A methionine on a helix of the target lay at the heart of this site, in a nonpolar patch shared with a phenylalanine, a tyrosine and a leucine. The target was the BRCT domain of DNA ligase from Dehalococcoides mccartyi, and the binder was a nanobody of 112 residues. All structures and outcomes described here were computed predictions, and none came from an assay.

Target sequence: NKNMPFSGMEFVVTGKLESFSREEAQEKIRSLGGTAKDNVTKATNYLVVGADAGSKLTKARSMGVKELSEREFINMLEQS

Starting nanobody: EVQLVESGGGLVQAGGSLRLSCVASGITLIDDVMAWYRQPPGNERDWVATIGRGITSYADSVKGRFTVSRDNAKNTLYLQMNSLEPEDTATYYCWDFLNGIWGQGTLVTVSS

Modelled complex:
Amino acid sequence: NKNMPFSGMEFVVTGKLESFSREEAQEKIRSLGGTAKDNVTKATNYLVVGADAGSKLTKARSMGVKELSEREFINMLEQS
Amino acid sequence: EVQLVESGGGLVQAGGSLRLSCVASGITLIDDVMAWYRQPPGNERDWVATIGRGITSYADSVKGRFTVSRDNAKNTLYLQMNSLEPEDTATYYCWDFLNGIWGQGTLVTVSS
């Protein structure tokens, strides 16, 4: 309850991340109160973009979904 | 230089209101995931509220009393605090998740 800063936020992780497996990234999002989904929709708040992102990135751009680089995602996960 | 500077803290009576500001320089806050945290005297820093693109969320202890917002033209994050209680006494900090930076904090003291 105390550390749920991503409550109400939906993320999709696409492509290959250097620092995390897909599952690890999804677990980190959930630990901070966020929802990790497999598919991009208009409800998606953020797309975390790794290498070779493919069709999910194309779909996210067509919907205007905010893209996060892996570095920005890492910054989001680091709290004091 | 990238900075977040909080202001608007002070002494207020229980039941009163304050509006805190967090002004950013060196970065643009549009669409950043930002939060307010607070550190009560002698305690750990606790999450208060988050604002992202099109979404806000609040800790249970402040829900219905506090509202986070931002003004893109002024590059400023706000926390409107209503119905203040002595338990809200703390130093309030803003935090930018995307850039990984804290402000210096502003003290709020709520007297009974």

Residues were numbered sequentially along each chain, without an antibody numbering scheme. That methionine, M76, was initially contacted by the binder's V33 in CDR1 and by F97 and L98 in CDR3. CDR2 and the framework residue W47 lay along the target's segment from M4 to M9, while framework residues Y37 and W102 hydrogen-bonded to the target's Q79 and S80, respectively.

Trial 1 made the substitution I30→E in CDR1, where the isoleucine had no persistent contact with the target. The change was predicted to be neutral, and the starting design remained the running best. The glutamate found no partner either, which probably explained the indifference, although the binder's W102 lost its packing against the target's S80.

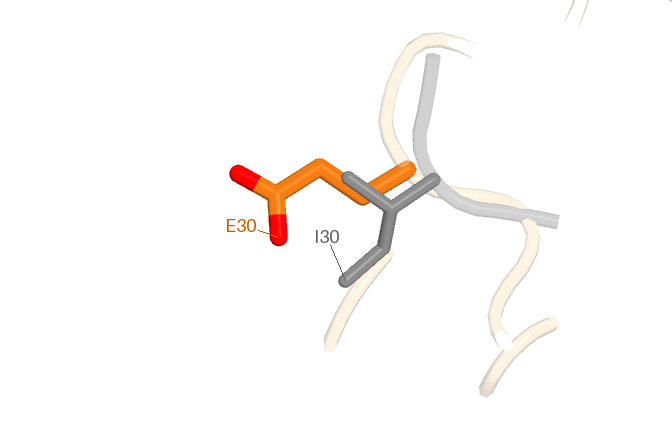
The I30→E site, with the old side chain gray and the new one orange; target residues, blue in close-ups, were too distant to draw here. Each close-up shows one of several predicted models, with close polar atoms joined by dashes; a bond that most other predictions lack is treated as absent in the text.

Trial 2 combined V33→L in CDR1 with G52→I in CDR2. The valine had rested against the target's Y46 and M76, while the glycine only grazed M9 and Y46. The modelled interface improved, and both substitutions entered the running best. In a shifted pose, I52 packed against the target's F6, M9, Y46 and M76 and made a backbone hydrogen bond to Y46, whereas L33 just brushed L68 and M76. The binder's R53 exchanged its hydrogen bonds to Y46 and G64 for packing on Y46, and its D31 came near the like-charged target residue E72. Filling the space beside the glycine with a nonpolar side chain plausibly outweighed these costs, but neither substitution was tested alone.

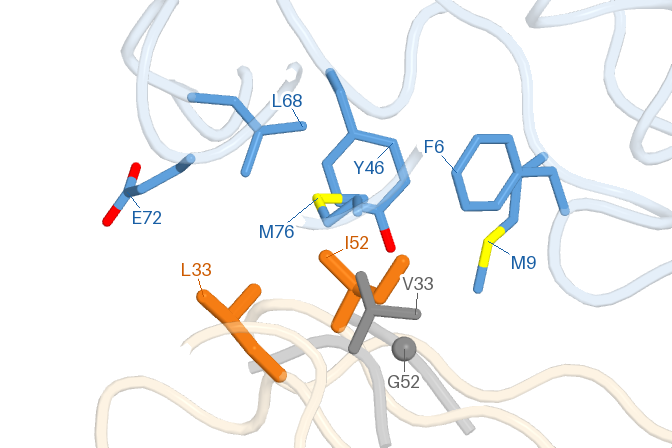
V33→L and G52→I, with the target's F6, M9, Y46, L68, E72 and M76.

Trial 3 tested I52→L, exchanging the isoleucine that lay against the target's F6, M9, Y46 and M76 for its isomer. This was predicted to be strongly deleterious. The pose shifted, and the leucine touched M9, N45 and Y46, giving up F6, M76 and the backbone hydrogen bond, while the binder's L33 picked up F6 and M9. Since the two isomers are equal in size and similarly hydrophobic, the position of the branch probably mattered.

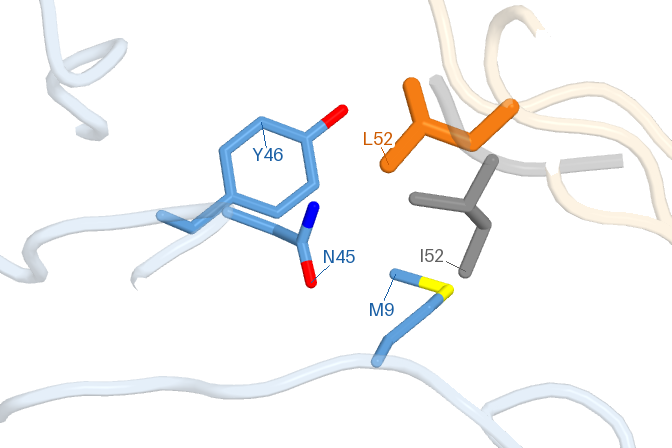
I52→L near the target's M9, N45 and Y46, with the old binder laid onto the new pose.

Trial 4 applied I30→E to the running best, which now carried L33 and I52. The isoleucine at position 30 still had no lasting contact with the target. The substitution was expected to hurt badly, and the binder could no longer be placed reliably. Direct contacts did not explain this, but the comparison with trial 1 showed that a substitution tolerated in one background need not be tolerated in another.

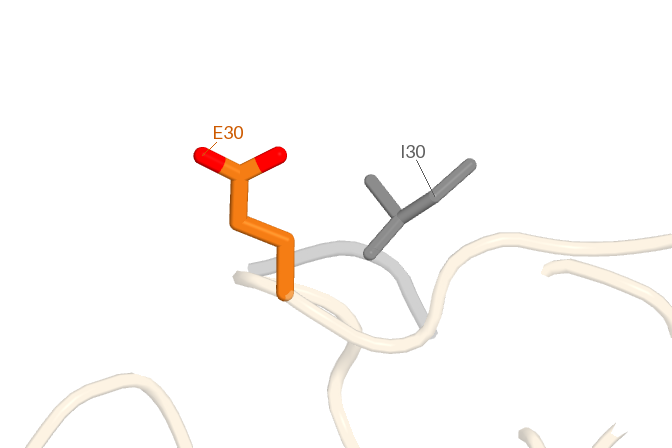
I30→E laid onto the earlier design's pose, with no target residue near enough to draw.

Trial 5 introduced L33→F in CDR1, where the leucine made only glancing contact with the target's L68 and M76. The substitution was predicted to be beneficial, and F33 joined I52 in the running best. The ring packed against L68, E72 and M76, apparently spanning a gap that leucine had left. Elsewhere, the binder's W47 gained contact with the target's N3 and its L98 with E72, while R53 lost packing against Y46 and L68.

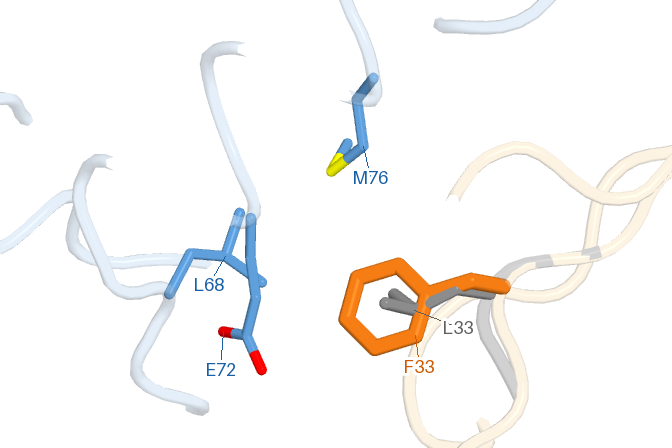
L33→F beside the target's L68, E72 and M76.

Trial 6 made T50→Y in CDR2. The threonine had hydrogen-bonded to the backbone of the target's P5 and leaned on M9. The modelled interface deteriorated sharply, leaving no dependable pose. Tyrosine also has a hydroxyl, but holds it much farther out on a rigid ring, which probably could not fit so close to the target's main chain.

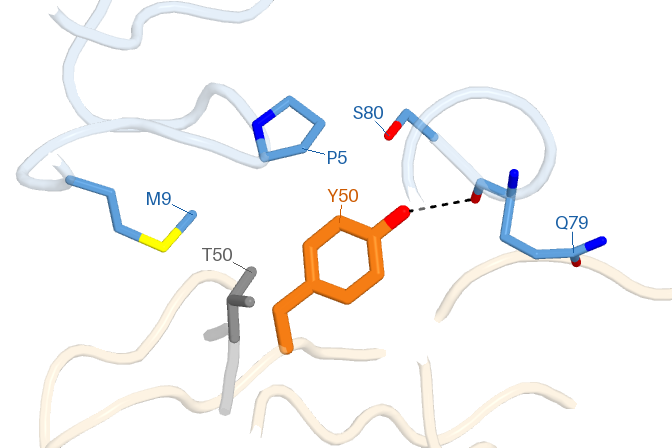
T50→Y with the target's P5, M9, Q79 and S80.

Trial 7 turned to CDR3 with L98→S, replacing a leucine that lay against the target's E72. A strongly deleterious effect was predicted. The serine made a backbone hydrogen bond to the target's N75 but did not keep the E72 contact, and the neighbouring binder residue F97 lost its packing on P5. A main-chain hydrogen bond seemed poor compensation for the missing nonpolar bulk.

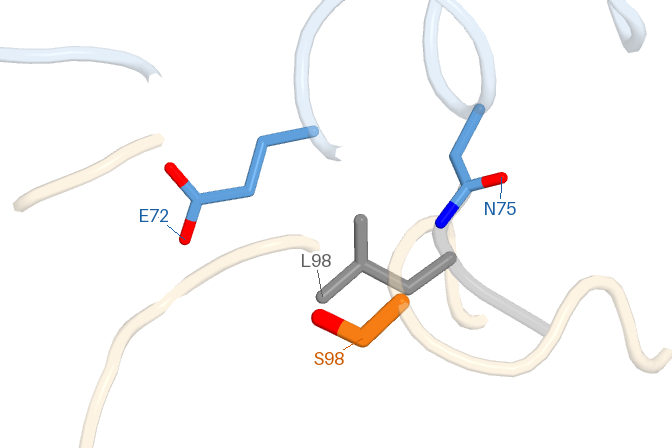
L98→S next to the target's E72 and N75.

In trial 8, A59→Y enlarged a CDR2 residue that touched the target's N3. The change was expected to hurt, though less severely than the previous one. The tyrosine made no stable contact with the target, suggesting that its ring could not use the space that had suited a methyl group.

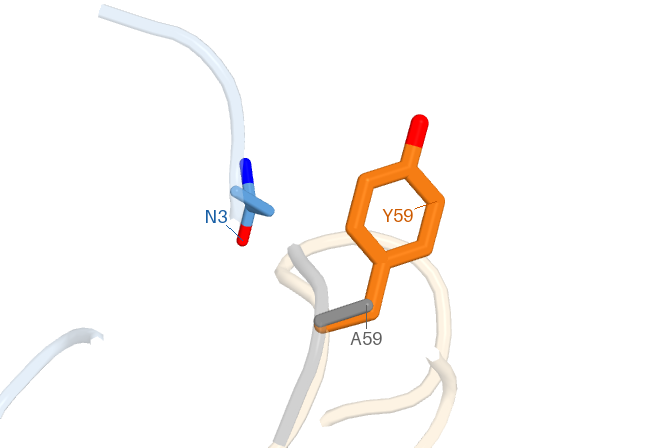
A59→Y and the target's N3.

Trial 9 tried L98→V, again replacing the leucine that packed against the target's E72. The modelled interface deteriorated greatly. Like serine, valine made a backbone hydrogen bond to N75 and lost E72, and the binder's F97 now lost packing with both P5 and F6. Hydrophobicity alone was therefore insufficient, and leucine's extra length may have served both to reach the helix and to keep F97 seated.

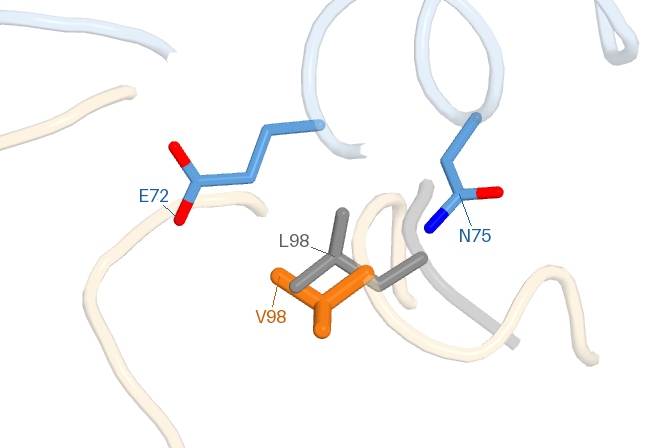
L98→V next to the target's E72 and N75.

Trial 10 paired I52→L with T56→A in CDR2. The isoleucine had contacted the target's F6, M9, Y46 and M76, while the threonine only skimmed M9. Together they were predicted to be highly deleterious, and no trustworthy pose emerged. I52→L had already been costly alone in trial 3, making it the likelier cause, but the effect of T56→A remained unknown.

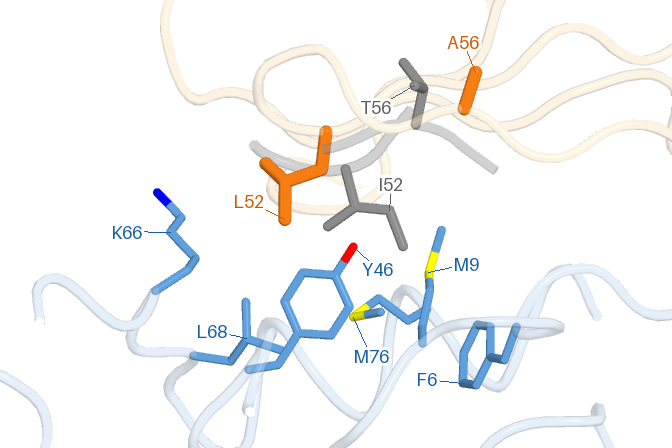
I52→L and T56→A, with the target's F6, M9, Y46, K66, L68 and M76.

Trial 11 made R53→W in CDR2. In the running best, this arginine lay along the target's K66, hydrogen-bonded to the backbone of E67 and formed a salt bridge with E72. The substitution was expected to hurt severely, and the binder's position became uncertain. Tryptophan is large but rigid and uncharged, so it probably could not replace arginine's flexible reach and polar interactions.

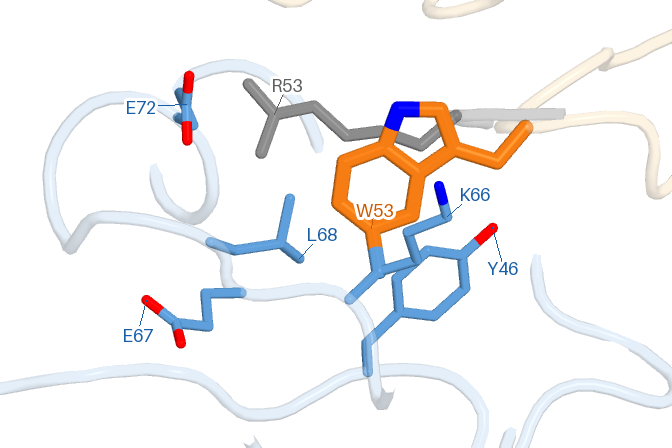
R53→W among the target's Y46, K66, E67, L68 and E72.

Trial 12 put F97→K into CDR3, where the phenylalanine nestled against the target's P5, F6 and M76. The modelled interface deteriorated drastically, with no well-defined pose remaining. The likely reason was twofold: aromatic packing was removed, and a charge that prefers water was directed at a nonpolar surface.

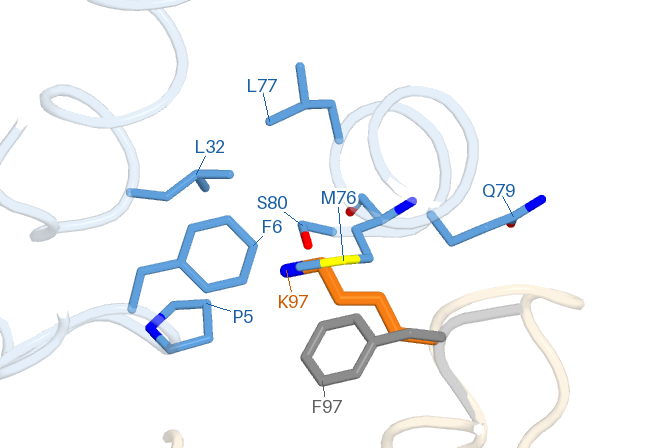
F97→K laid onto the earlier design's pose, with target residues including P5, F6, M76 and Q79.

Trial 13 tested S57→W in CDR2. The serine had made a hydrogen bond to the backbone of the target's S7 and touched M9. The prediction was strongly deleterious, and the complex could not be modelled with confidence. As at position 50, a small hydroxyl-bearing residue sat close to the target's main chain, where a large ring presumably had too little room.

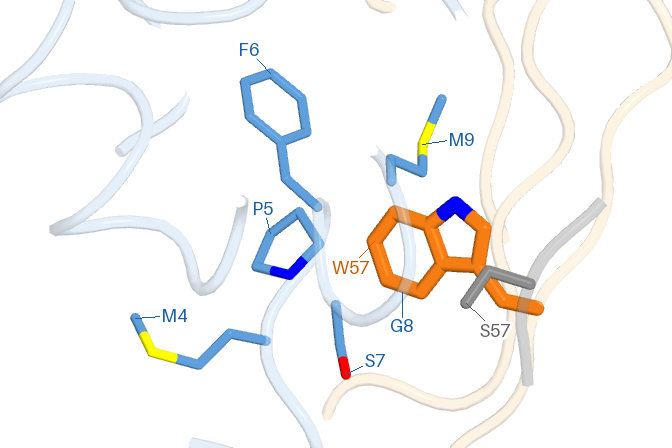
S57→W alongside the target's residues M4 to M9.

Trial 14 combined R53→L and I55→V in CDR2. The arginine had engaged the target's K66, E67 and E72, and the isoleucine had rested on N45 and Y46. The pair was expected to hurt a great deal. V55 retained the isoleucine's partners, and L53 packed against Y46, K66 and L68, but the hydrogen bond and salt bridge were gone. The binder's F33 and L98 also lost their packing on E72. This pointed to the loss of arginine as the main cost, although the trial did not separate the two substitutions.

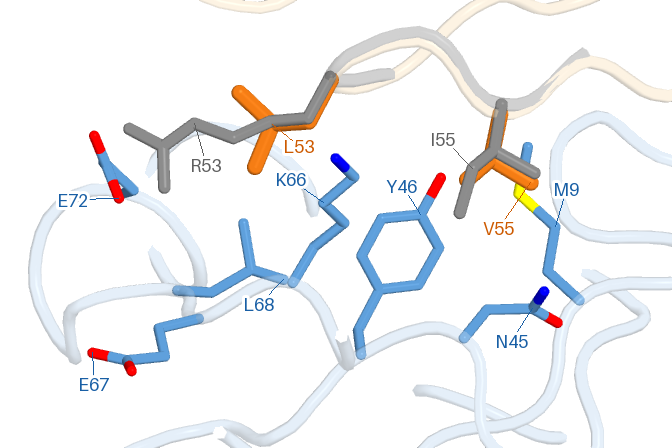
R53→L and I55→V, with target residues including N45, Y46, K66, L68 and E72.

Trial 15 introduced I55→R at the isoleucine that contacted the target's N45 and Y46. The modelled interface deteriorated steeply, and no reliable arrangement was found. A long, positively charged side chain may have covered Y46 poorly, and it may also have been repelled by the target's nearby K66.

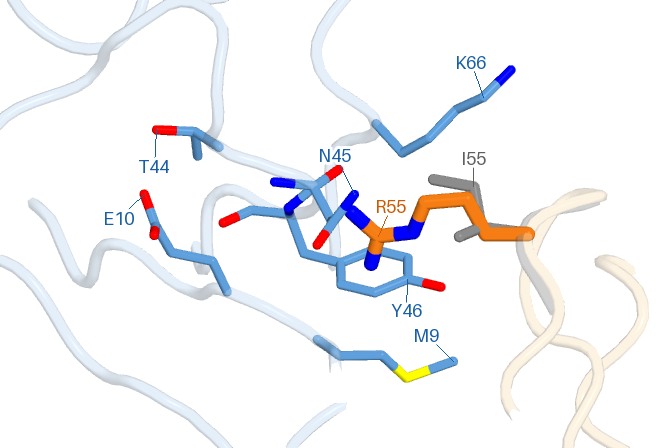
I55→R laid onto the earlier design's pose, with target residues including M9, N45, Y46 and K66.

Trial 16 made F97→V, shortening the side chain that met the target's P5, F6 and M76. This was predicted to be highly deleterious and left the pose unresolved. Valine brought no charge, so taken with the lysine result it suggested that the size and shape of the ring were themselves important.

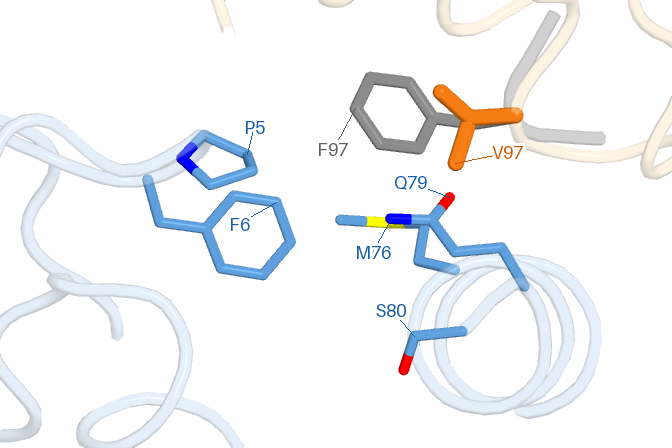
F97→V with the target's P5, F6, M76, Q79 and S80.

In trial 17, I55→T replaced the isoleucine lying on the target's N45 and Y46. The substitution was expected to hurt greatly, and the binder had no convincing placement. Threonine branches at the same carbon as isoleucine but is smaller and more polar, so lost nonpolar surface was a plausible cause.

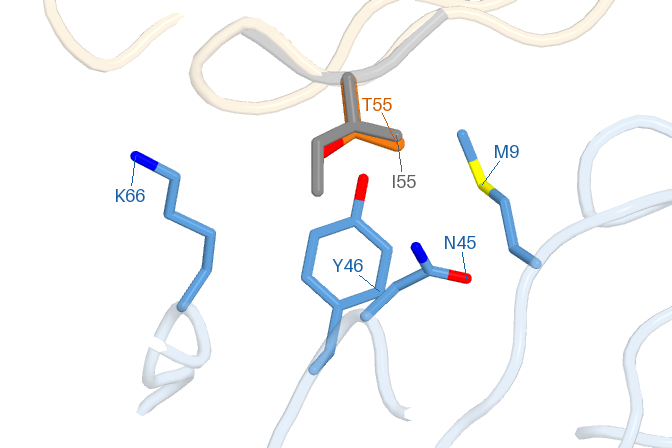
I55→T laid onto the earlier design's pose, with the target's M9, N45, Y46 and K66.

Trial 18 joined I55→Q to A59→S. The isoleucine had touched the target's N45 and Y46, and the alanine N3. A large deterioration of the modelled interface followed, with no credible pose. This agreed with the other polar replacements at position 55, though a contribution from A59→S could not be excluded.

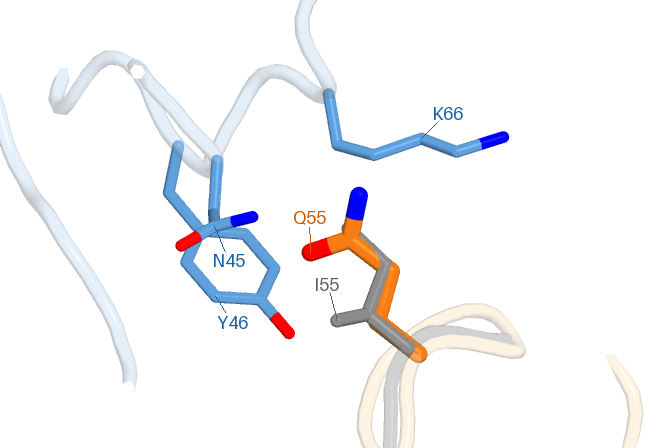
I55→Q laid onto the earlier design's pose, with the target's N45, Y46 and K66.

Trial 19 made G100→R in CDR3, where the glycine had only faint contact with the target's Q79. The modelled interface improved, and this variant became the running best. The arginine packed against the target's E78 and formed a salt bridge with it. Its long side chain probably helped by reaching an acidic residue at the rim, with no existing side-chain contact to give up.

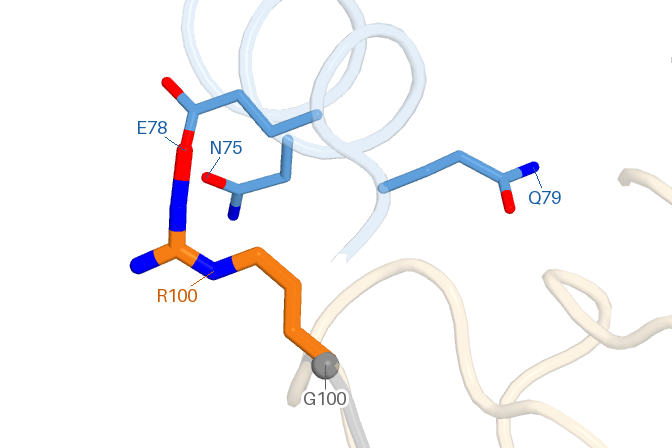
G100→R near the target's N75, E78 and Q79.

The best design overall carried V33→F, G52→I and G100→R, and its modelled interface was confidently placed and greatly improved over that of the starting nanobody.

Final sequence: EVQLVESGGGLVQAGGSLRLSCVASGITLIDDFMAWYRQPPGNERDWVATIIRGITSYADSVKGRFTVSRDNAKNTLYLQMNSLEPEDTATYYCWDFLNRIWGQGTLVTVSS

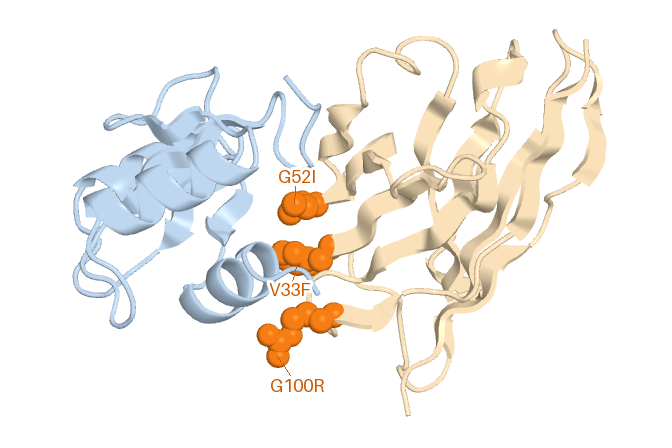
The whole final complex, with the target pale blue, the binder pale orange and the side chains that differed from the start as orange spheres.

For this target, the predictions favored a closely fitted hydrophobic core around M76. The binder supplied it with phenylalanine at 33 against the target's L68, E72 and M76, isoleucine at 52 against F6, Y46 and M76, and phenylalanine at 97 against F6 and M76. Beside these, isoleucine at 55 covered the target's N45 and Y46, and leucine at 98 reached E72. Positive charge was favored where it had an acidic partner, with arginine at 53 facing the target's E72 and arginine at 100 facing E78. Along the target's N-terminal loop, where the binder's W47 also packed, the preference was for small residues: threonine at 50 and serine at 57 to hydrogen-bond with the backbone, and alanine at 59.

The predictions argued against bulky aromatics at binder positions 50, 57 and 59, polar or charged residues at 55, lysine or valine at 97, shorter side chains at 98, and hydrophobic replacements for R53. They also disfavored two changes that looked harmless: leucine for isoleucine at 52 and, once the core had been repacked, glutamate at 30.